# Side-chain substitutions in a minibinder against a DUF427 protein

The target was a DUF427 domain-containing protein from uncultured Planktomarina sp.

Target sequence: MTNHIKVRALAGAWSIRAAGSVIAETYSALELIECDYDPVIYFPRDDIAMAFMDYTDKMSHCPHKGDARYFSIITKNGPIDNVAWSYESPDADMRQIKDHLAFYPNDKIVIEHV

Starting binder sequence: RKYIDEKSFEILVKAVIEAKKGEDLIKKIEEVAKEKGVDFDVEKYSNFIERLVKENERIKRILGKSFGEQFGLYDLDN

This is the structural model for those sequences.
């Protein structure tokens, strides 16, 4: 059953830092909750500094969400590769995450509730 | 692999943050480069600059707020 995936709006302001610089800030973040996985926070594309995001050759497929495209982030210290993804044509029940990007937290990427 | 060197990146970002609404971003980039004593080759980064021009106001809002809040001041040389 697809009801094991839930998407909900997050309250307050959320931000993403890449190599110390904020690259996204939104009041409209979404949280995707999927059984057996940590929650994933999706940021609206319109609240991301997309000029610093380059598509990569990486793609993946989720039976419930569709095909994901991946991005690297341009920074002053070089690119952070394959650190973000987006389901640009999600299945109908996942359309809330259309036009959103999620980011993989690591030593260079910080996701914060402000 | 490296898309842009650190000095050039800083010039471009400073220009985007400091440009006034409606100001010619390429002209502002040249002004910032001149202030820093750099002979900046705009053509070398033309694709990146086109993306910055297209999204200037959104980027200025996001990046400008980050600089002010991250350091609490605008002096980055301390």
């Amino acid at each position: 059953m697809t009801n094991h995936i839930k998407v909900r709006a997050l309250a307050g302001a959320w931000s993403i830092r890449a190599a110390g610089s904020v690259i996204a800030e939104t009041y409209s973040a979404l949280e995707l909750i999927e059984c057996d996985y940590d929650p994933v926070i999706y940021f609206p594309r319109d609240d991301i500094a997309m000029a610093f995001m380059d598509y990569t050759d990486k793609m993946s497929h989720c039976p419930h969400k569709g095909d994901a495209r991946y991005f690297s982030i341009i920074t002053k210290n070089g690119p952070i590769d394959n650190v973000a993804w987006s389901y640009e044509s999600p299945d109908a029940d996942m359309r809330q995450i259309k036009d959103h990007l999620a980011f993989y937290p690591n030593d260079k990427i910080v996701i914060e509730h402000v | 692999r490296k898309y842009i060197d650190e000095k050039s990146f800083e010039i471009l970002v400073k220009a985007v943050i400091e440009a006034k609404k409606g100001e010619d971003l390429i002209k502002k980039i040249e002004e910032v480069a001149k202030e820093k004593g750099v002979d900046f080759d705009v053509e070398k980064y033309s694709n990146f600059i086109e993306r910055l021009v297209k999204e200037n106001e959104r980027i200025k809002r996001i990046l400008g707020k980050s600089f002010g809040e991250q350091f609490g001041l605008y002096d980055l040389d301390n």

Nothing here was measured: every structure and every outcome is a computed prediction.

## Binder helices 1 and 3 around target F52 and K76

The first design combined the binder substitutions E10W and R51Y, and it ranked lower than the start. In helix 1, E10 had no stable contact with the target. In helix 3, R51 had lain against target A51, hydrogen-bonded to its backbone and formed a salt bridge with target D54. The variant could not be placed reliably. Tyrosine cannot supply that salt bridge, although the added tryptophan may share the blame.

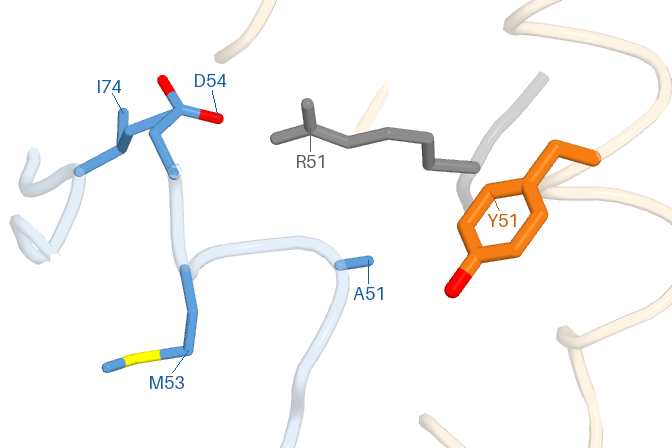
Binder R51Y is shown with the old side chain in gray, the new one in orange and target A51, M53, D54 and I74 in blue. Here and below, any dashes link polar atoms that lie close in one sampled model; the text follows the consensus of the predictions, so the two can differ.

F9R, in helix 1, was disfavored by the calculation. The phenylalanine had rested against target F52, T75 and K76, and with arginine no dependable binding mode emerged. A charged, flexible side chain probably made a poor replacement for a ring beside the target's own phenylalanine.

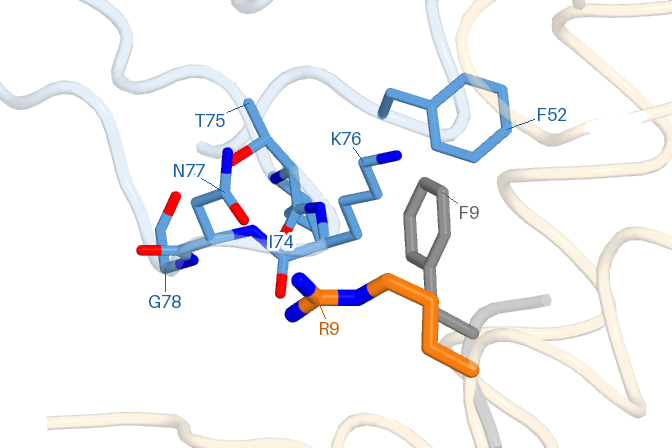
Binder F9R is laid onto the earlier design's pose, near target F52, T75 and K76.

With E6K, the design came out behind in the prediction. Binder E6 had touched target K76, whereas the variant's position on the target was uncertain. Reversing the charge put two lysines close together, which may have caused repulsion.

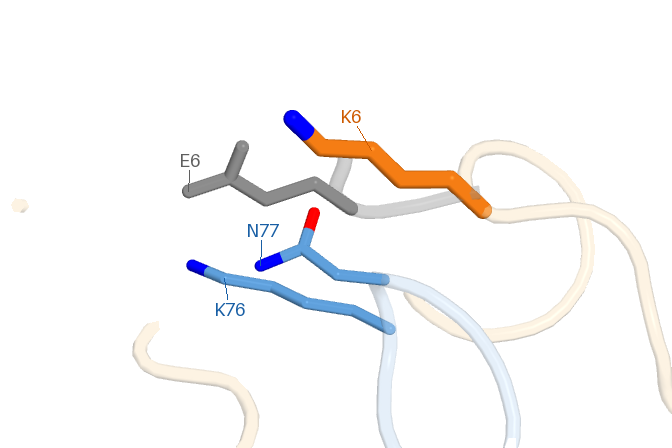
Binder E6K appears beside target K76 and N77.

Placing proline in helix 3 through E55P lowered the ranking. The glutamate had leaned on target M50, and the new complex could not be modelled with confidence. Proline lacks the amide hydrogen that a helix needs for its backbone bonds, so the damage may have reached beyond that contact.

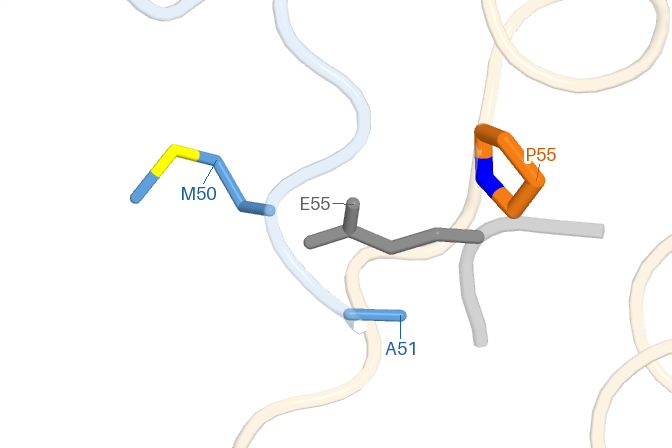
Binder E55P is drawn with target M50 and A51.

One turn farther along, I59V improved the modelled interface. Both isoleucine and valine contacted target F52, so the contacts did not explain the gain. Valine keeps the branched, nonpolar character with one carbon fewer and perhaps fitted more easily. This became the best design so far, and V59 was carried forward.

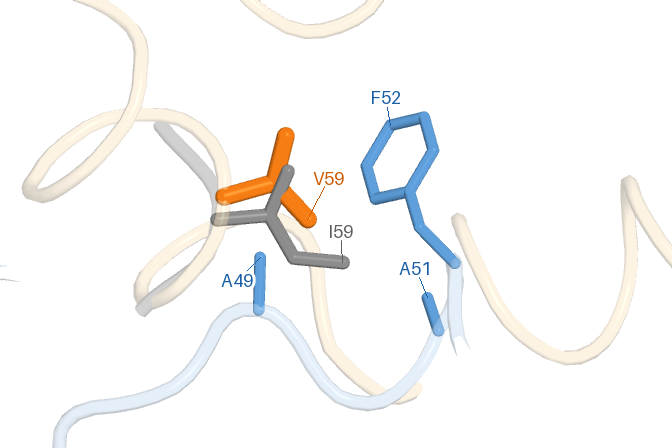
Binder I59V is shown near target A49, A51 and F52.

E6N ranked below this new reference. Asparagine only grazed target K76, where glutamate had made fuller contact, and binder Y3 lost touch with target P79. A shorter, neutral side chain presumably offered the lysine less reach and less attraction.

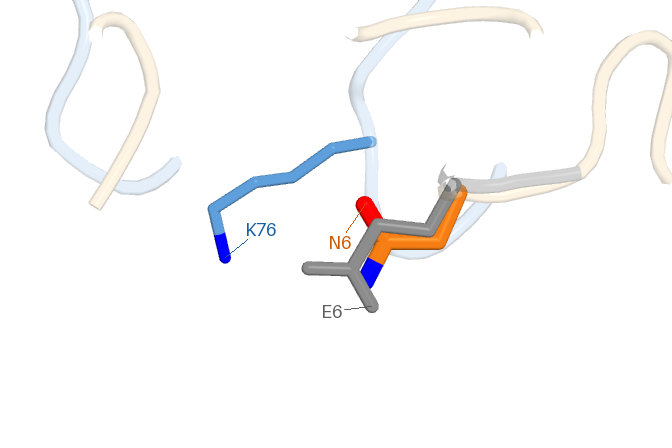
Binder E6N is pictured with target K76.

E6K was then tried in the presence of V59, and the calculation disfavored it. This time the lysine was modelled against target K76, just as glutamate had been. Keeping the contact was not enough, which suggests that the charge of the side chain mattered.

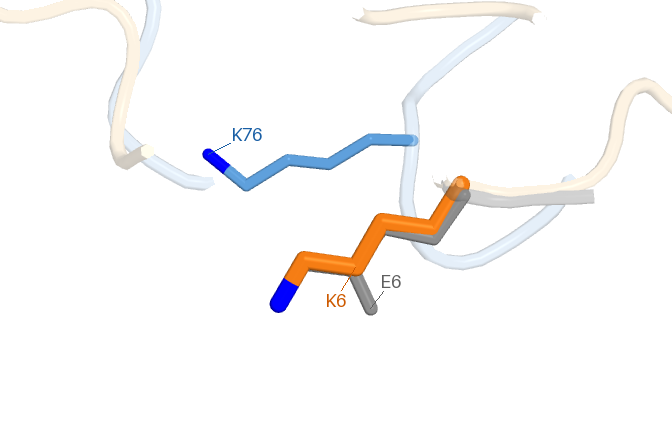
Binder E6K is shown next to target K76.

## The patch around target I74 and the binder's N-terminus

F48W, in helix 3, fell far behind the best design so far. Binder F48 had nestled against target F52 and I74, and the tryptophan variant found no convincing placement. The larger double ring may have been too bulky for this nonpolar patch.

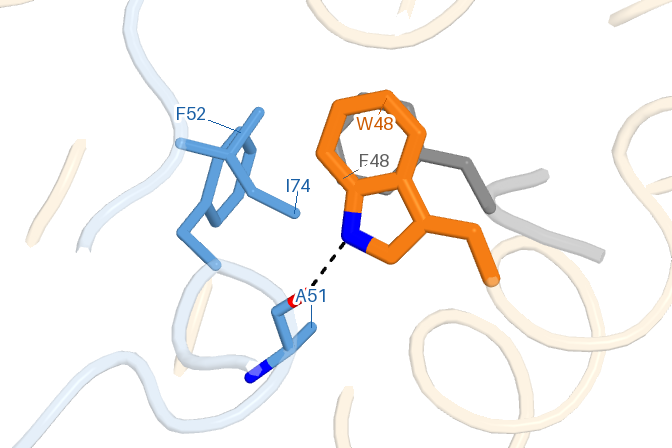
Binder F48W appears with target A51, F52 and I74.

In the N-terminal loop, K2I came out ahead in the prediction. Lysine had only brushed target D54, whereas isoleucine settled against target I74 and made a backbone hydrogen bond to D54. Binder I4 also reached I74, and binder Q70 gained a hydrogen bond to target S21 and contact with target K76, although binder R58 lost its salt bridge to target D46. A branched hydrocarbon probably helped anchor the loop on the nonpolar patch. I2 was kept alongside V59.

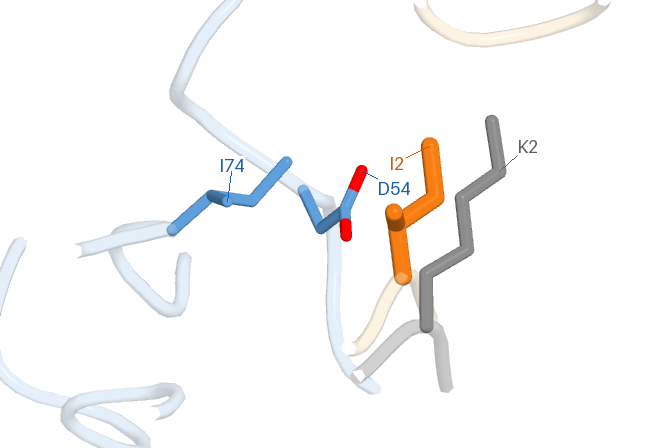
Binder K2I is drawn beside target D54 and I74.

## Helix 3 along target V22 to E25 and the D46 loop

With E57P, the design ranked far lower. Binder E57 had made no lasting contact with the target, yet the variant had no trustworthy pose. As at position 55, proline probably distorted the helix that carried much of the interface.

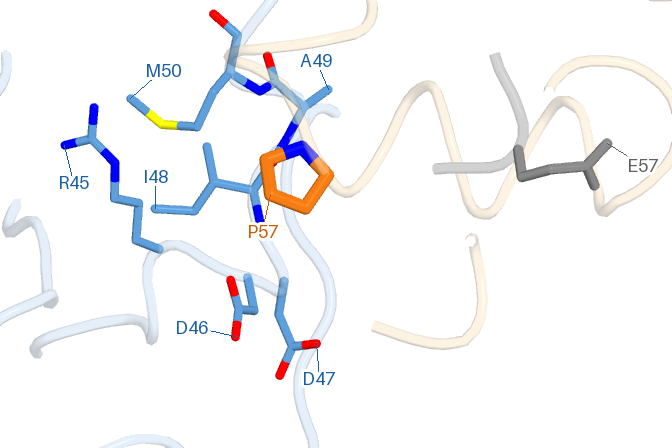
Binder E57P is laid onto the earlier design's pose, with target R45 through M50.

The next design paired E6K with G64S, and the modelled interface deteriorated. Binder position 6 still met target K76, and position 64 had no steady partner before or after. Binder R58 regained its salt bridge to target D46, and binder R61 bonded to that residue's backbone. However, target V22 lost its contacts with binder I62 and L63 and its hydrogen bond from binder S66. Since E6K had been disfavored alone, the effect of the serine remained unclear.

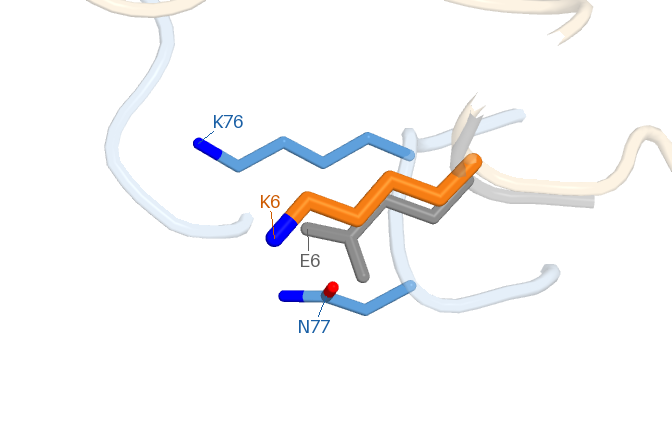
Binder E6K is pictured near target K76 and N77.

G22P and I62L together ranked far higher than the best design so far. Binder position 22, in helix 2, made no stable target contact as either residue. At position 62, leucine kept the contacts with target V22, A24, I48 and A49, gave up I23 and D47, and added E25. Binder K65 gained contact with target V22 and a salt bridge to E25, and binder S66 came against target S21. Binder Y3, F9 and L63 lost contact with target P79, I74 and V22, respectively.

Leucine branches farther from the backbone than isoleucine and suits helices better, so it may have seated helix 3 more snugly, while proline may have stiffened the binder elsewhere. Neither was tested alone, and both substitutions were carried forward.

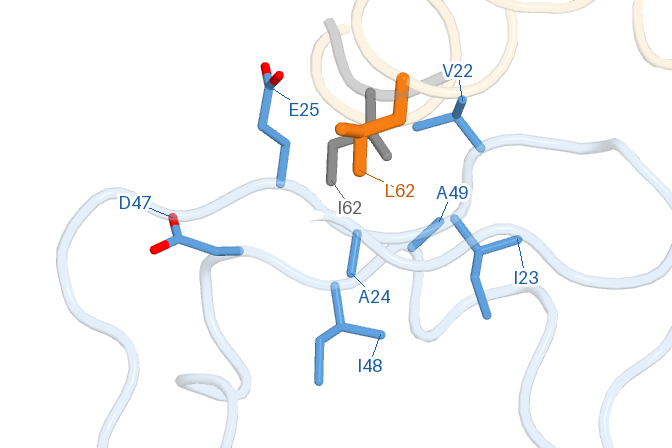
Binder I62L is shown among target V22 to E25 and D47 to A49.

## The aromatic cluster around target F52

The combination of E6D and F48L was disfavored. Aspartate touched target N77 in place of K76, while leucine retained the phenylalanine's contacts with target F52 and I74. Binder V59 gained target A49, but binder R1, I4 and V13 lost their packing with target D81, I74 and F52, respectively. Either smaller side chain could have loosened the fit.

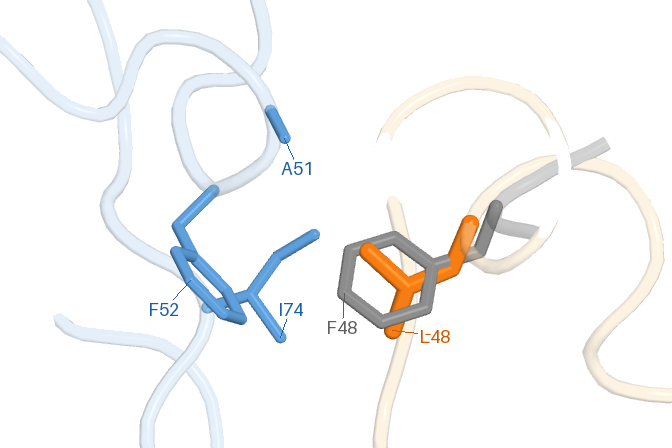
Binder F48L is drawn with target A51, F52 and I74.

F48M on its own made the modelled interface deteriorate sharply. Methionine still reached target F52 and I74 and added A51, but the binder shifted. Its E55, R58 and V59 no longer lay against target M50, I48 and F52, respectively. Taken with the tryptophan and leucine designs, this suggests that the size and rigid shape of phenylalanine helped position helix 3.

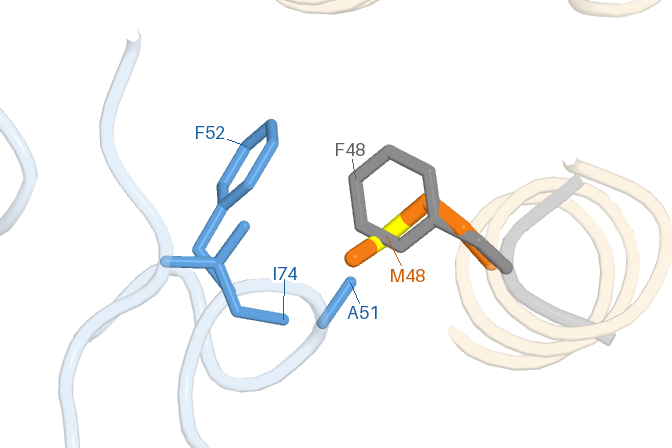
Binder F48M appears beside target A51, F52 and I74.

F9Y left the ranking essentially unchanged. Tyrosine preserved the ring's contacts with target F52, T75 and K76 and added a hydrogen bond to target S21. That bond may only have repaid the cost of taking a hydroxyl group out of water. The best design so far kept F9.

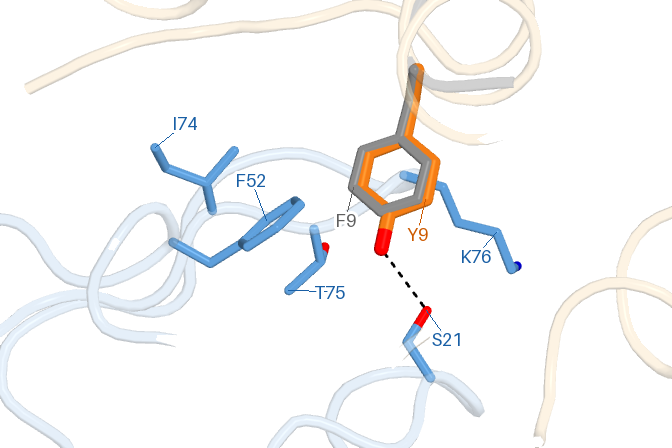
Binder F9Y is shown with target S21, F52, T75 and K76.

## The polar contacts of helix 3

S66G came out far behind in the prediction. Serine had fitted against target S21 and V22 and hydrogen-bonded to the V22 backbone, while glycine made only glancing contact with target R17 and V22. Binder E6 and K65 parted from target K76 and V22, respectively, and binder Q70 lost its bond to the backbone of target A19. Removing the hydroxyl and making the helix more flexible could both have contributed.

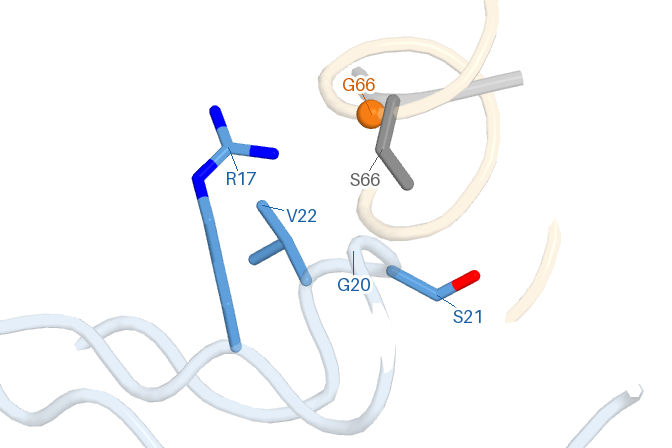
Binder S66G is pictured with target R17, G20, S21 and V22.

The calculation strongly disfavored E69V. Glutamate had formed a salt bridge with target R17, and valine found no consistent partner. Binder L62 and K65 also lost target V22, and binder S66 lost target S21. The charge pair may therefore have held this end of the helix against the target strand.

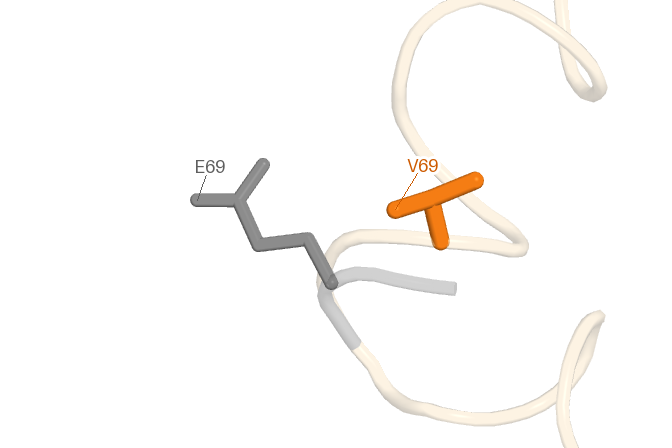
Binder E69V is shown with the old binder laid onto the new pose and no target residue close enough to be drawn.

A design carrying E55N and R58K ranked far lower. Binder E55 had contacted target M50 and A51 and hydrogen-bonded to their backbone, but the shorter asparagine held on to neither. Lysine kept the arginine's bond to the backbone of target D46, while trading target I48 for D47. Binder I2 and Q70 lost their hydrogen bonds to target D54 and A19, respectively, and binder K65 left target V22. Losing the glutamate's grip on the loop is a plausible cause, though the two substitutions were not separated.

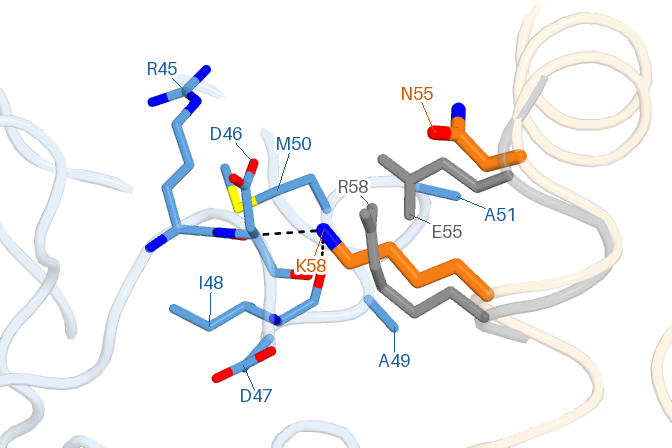
Binder E55N and R58K are drawn along target R45 through A51.

## The whole interface

The best design overall carried K2I, G22P, I59V and I62L. It ranked far higher than the start, and its interface was predicted with confidence.

Final binder sequence: RIYIDEKSFEILVKAVIEAKKPEDLIKKIEEVAKEKGVDFDVEKYSNFIERLVKENERVKRLLGKSFGEQFGLYDLDN

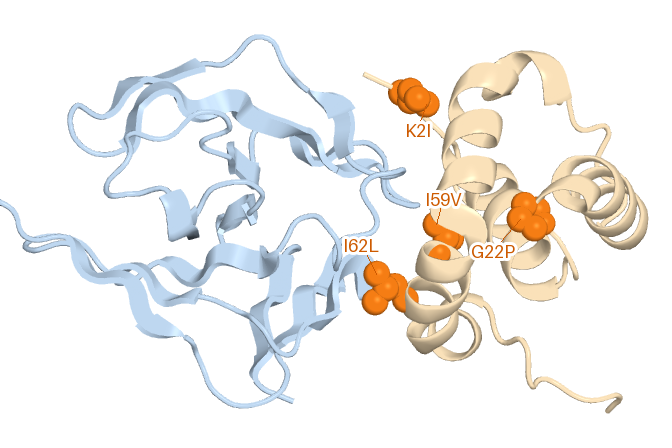
The final complex is shown with the target in pale blue, the binder in pale orange and the side chains that differ from the start as orange spheres.

The predictions favor a binder that covers target F52 and I74 with well-fitted nonpolar side chains. On the binder, that means phenylalanine at 48, phenylalanine or tyrosine at 9, valine at 59 and isoleucine at 2, supported by I4, V13, L52 and L63. Against target V22, A24, I48 and A49 they favor leucine at binder position 62, at least in company with proline at 22.

Around this core, the favored design keeps polar groups that match the target's backbone and charges. Binder R51, E55, R58, S66 and Q70 hydrogen-bond to the target backbone. Binder R1, R51, K65 and E69 pair with target D81, D54, E25 and R17, respectively, and binder E6 lies against target K76.

The predictions argue against proline in the middle of helix 3, positive charge at binder positions 6 or 9, a bulkier or more flexible residue at 48, and removal of the polar groups at 66 and 69.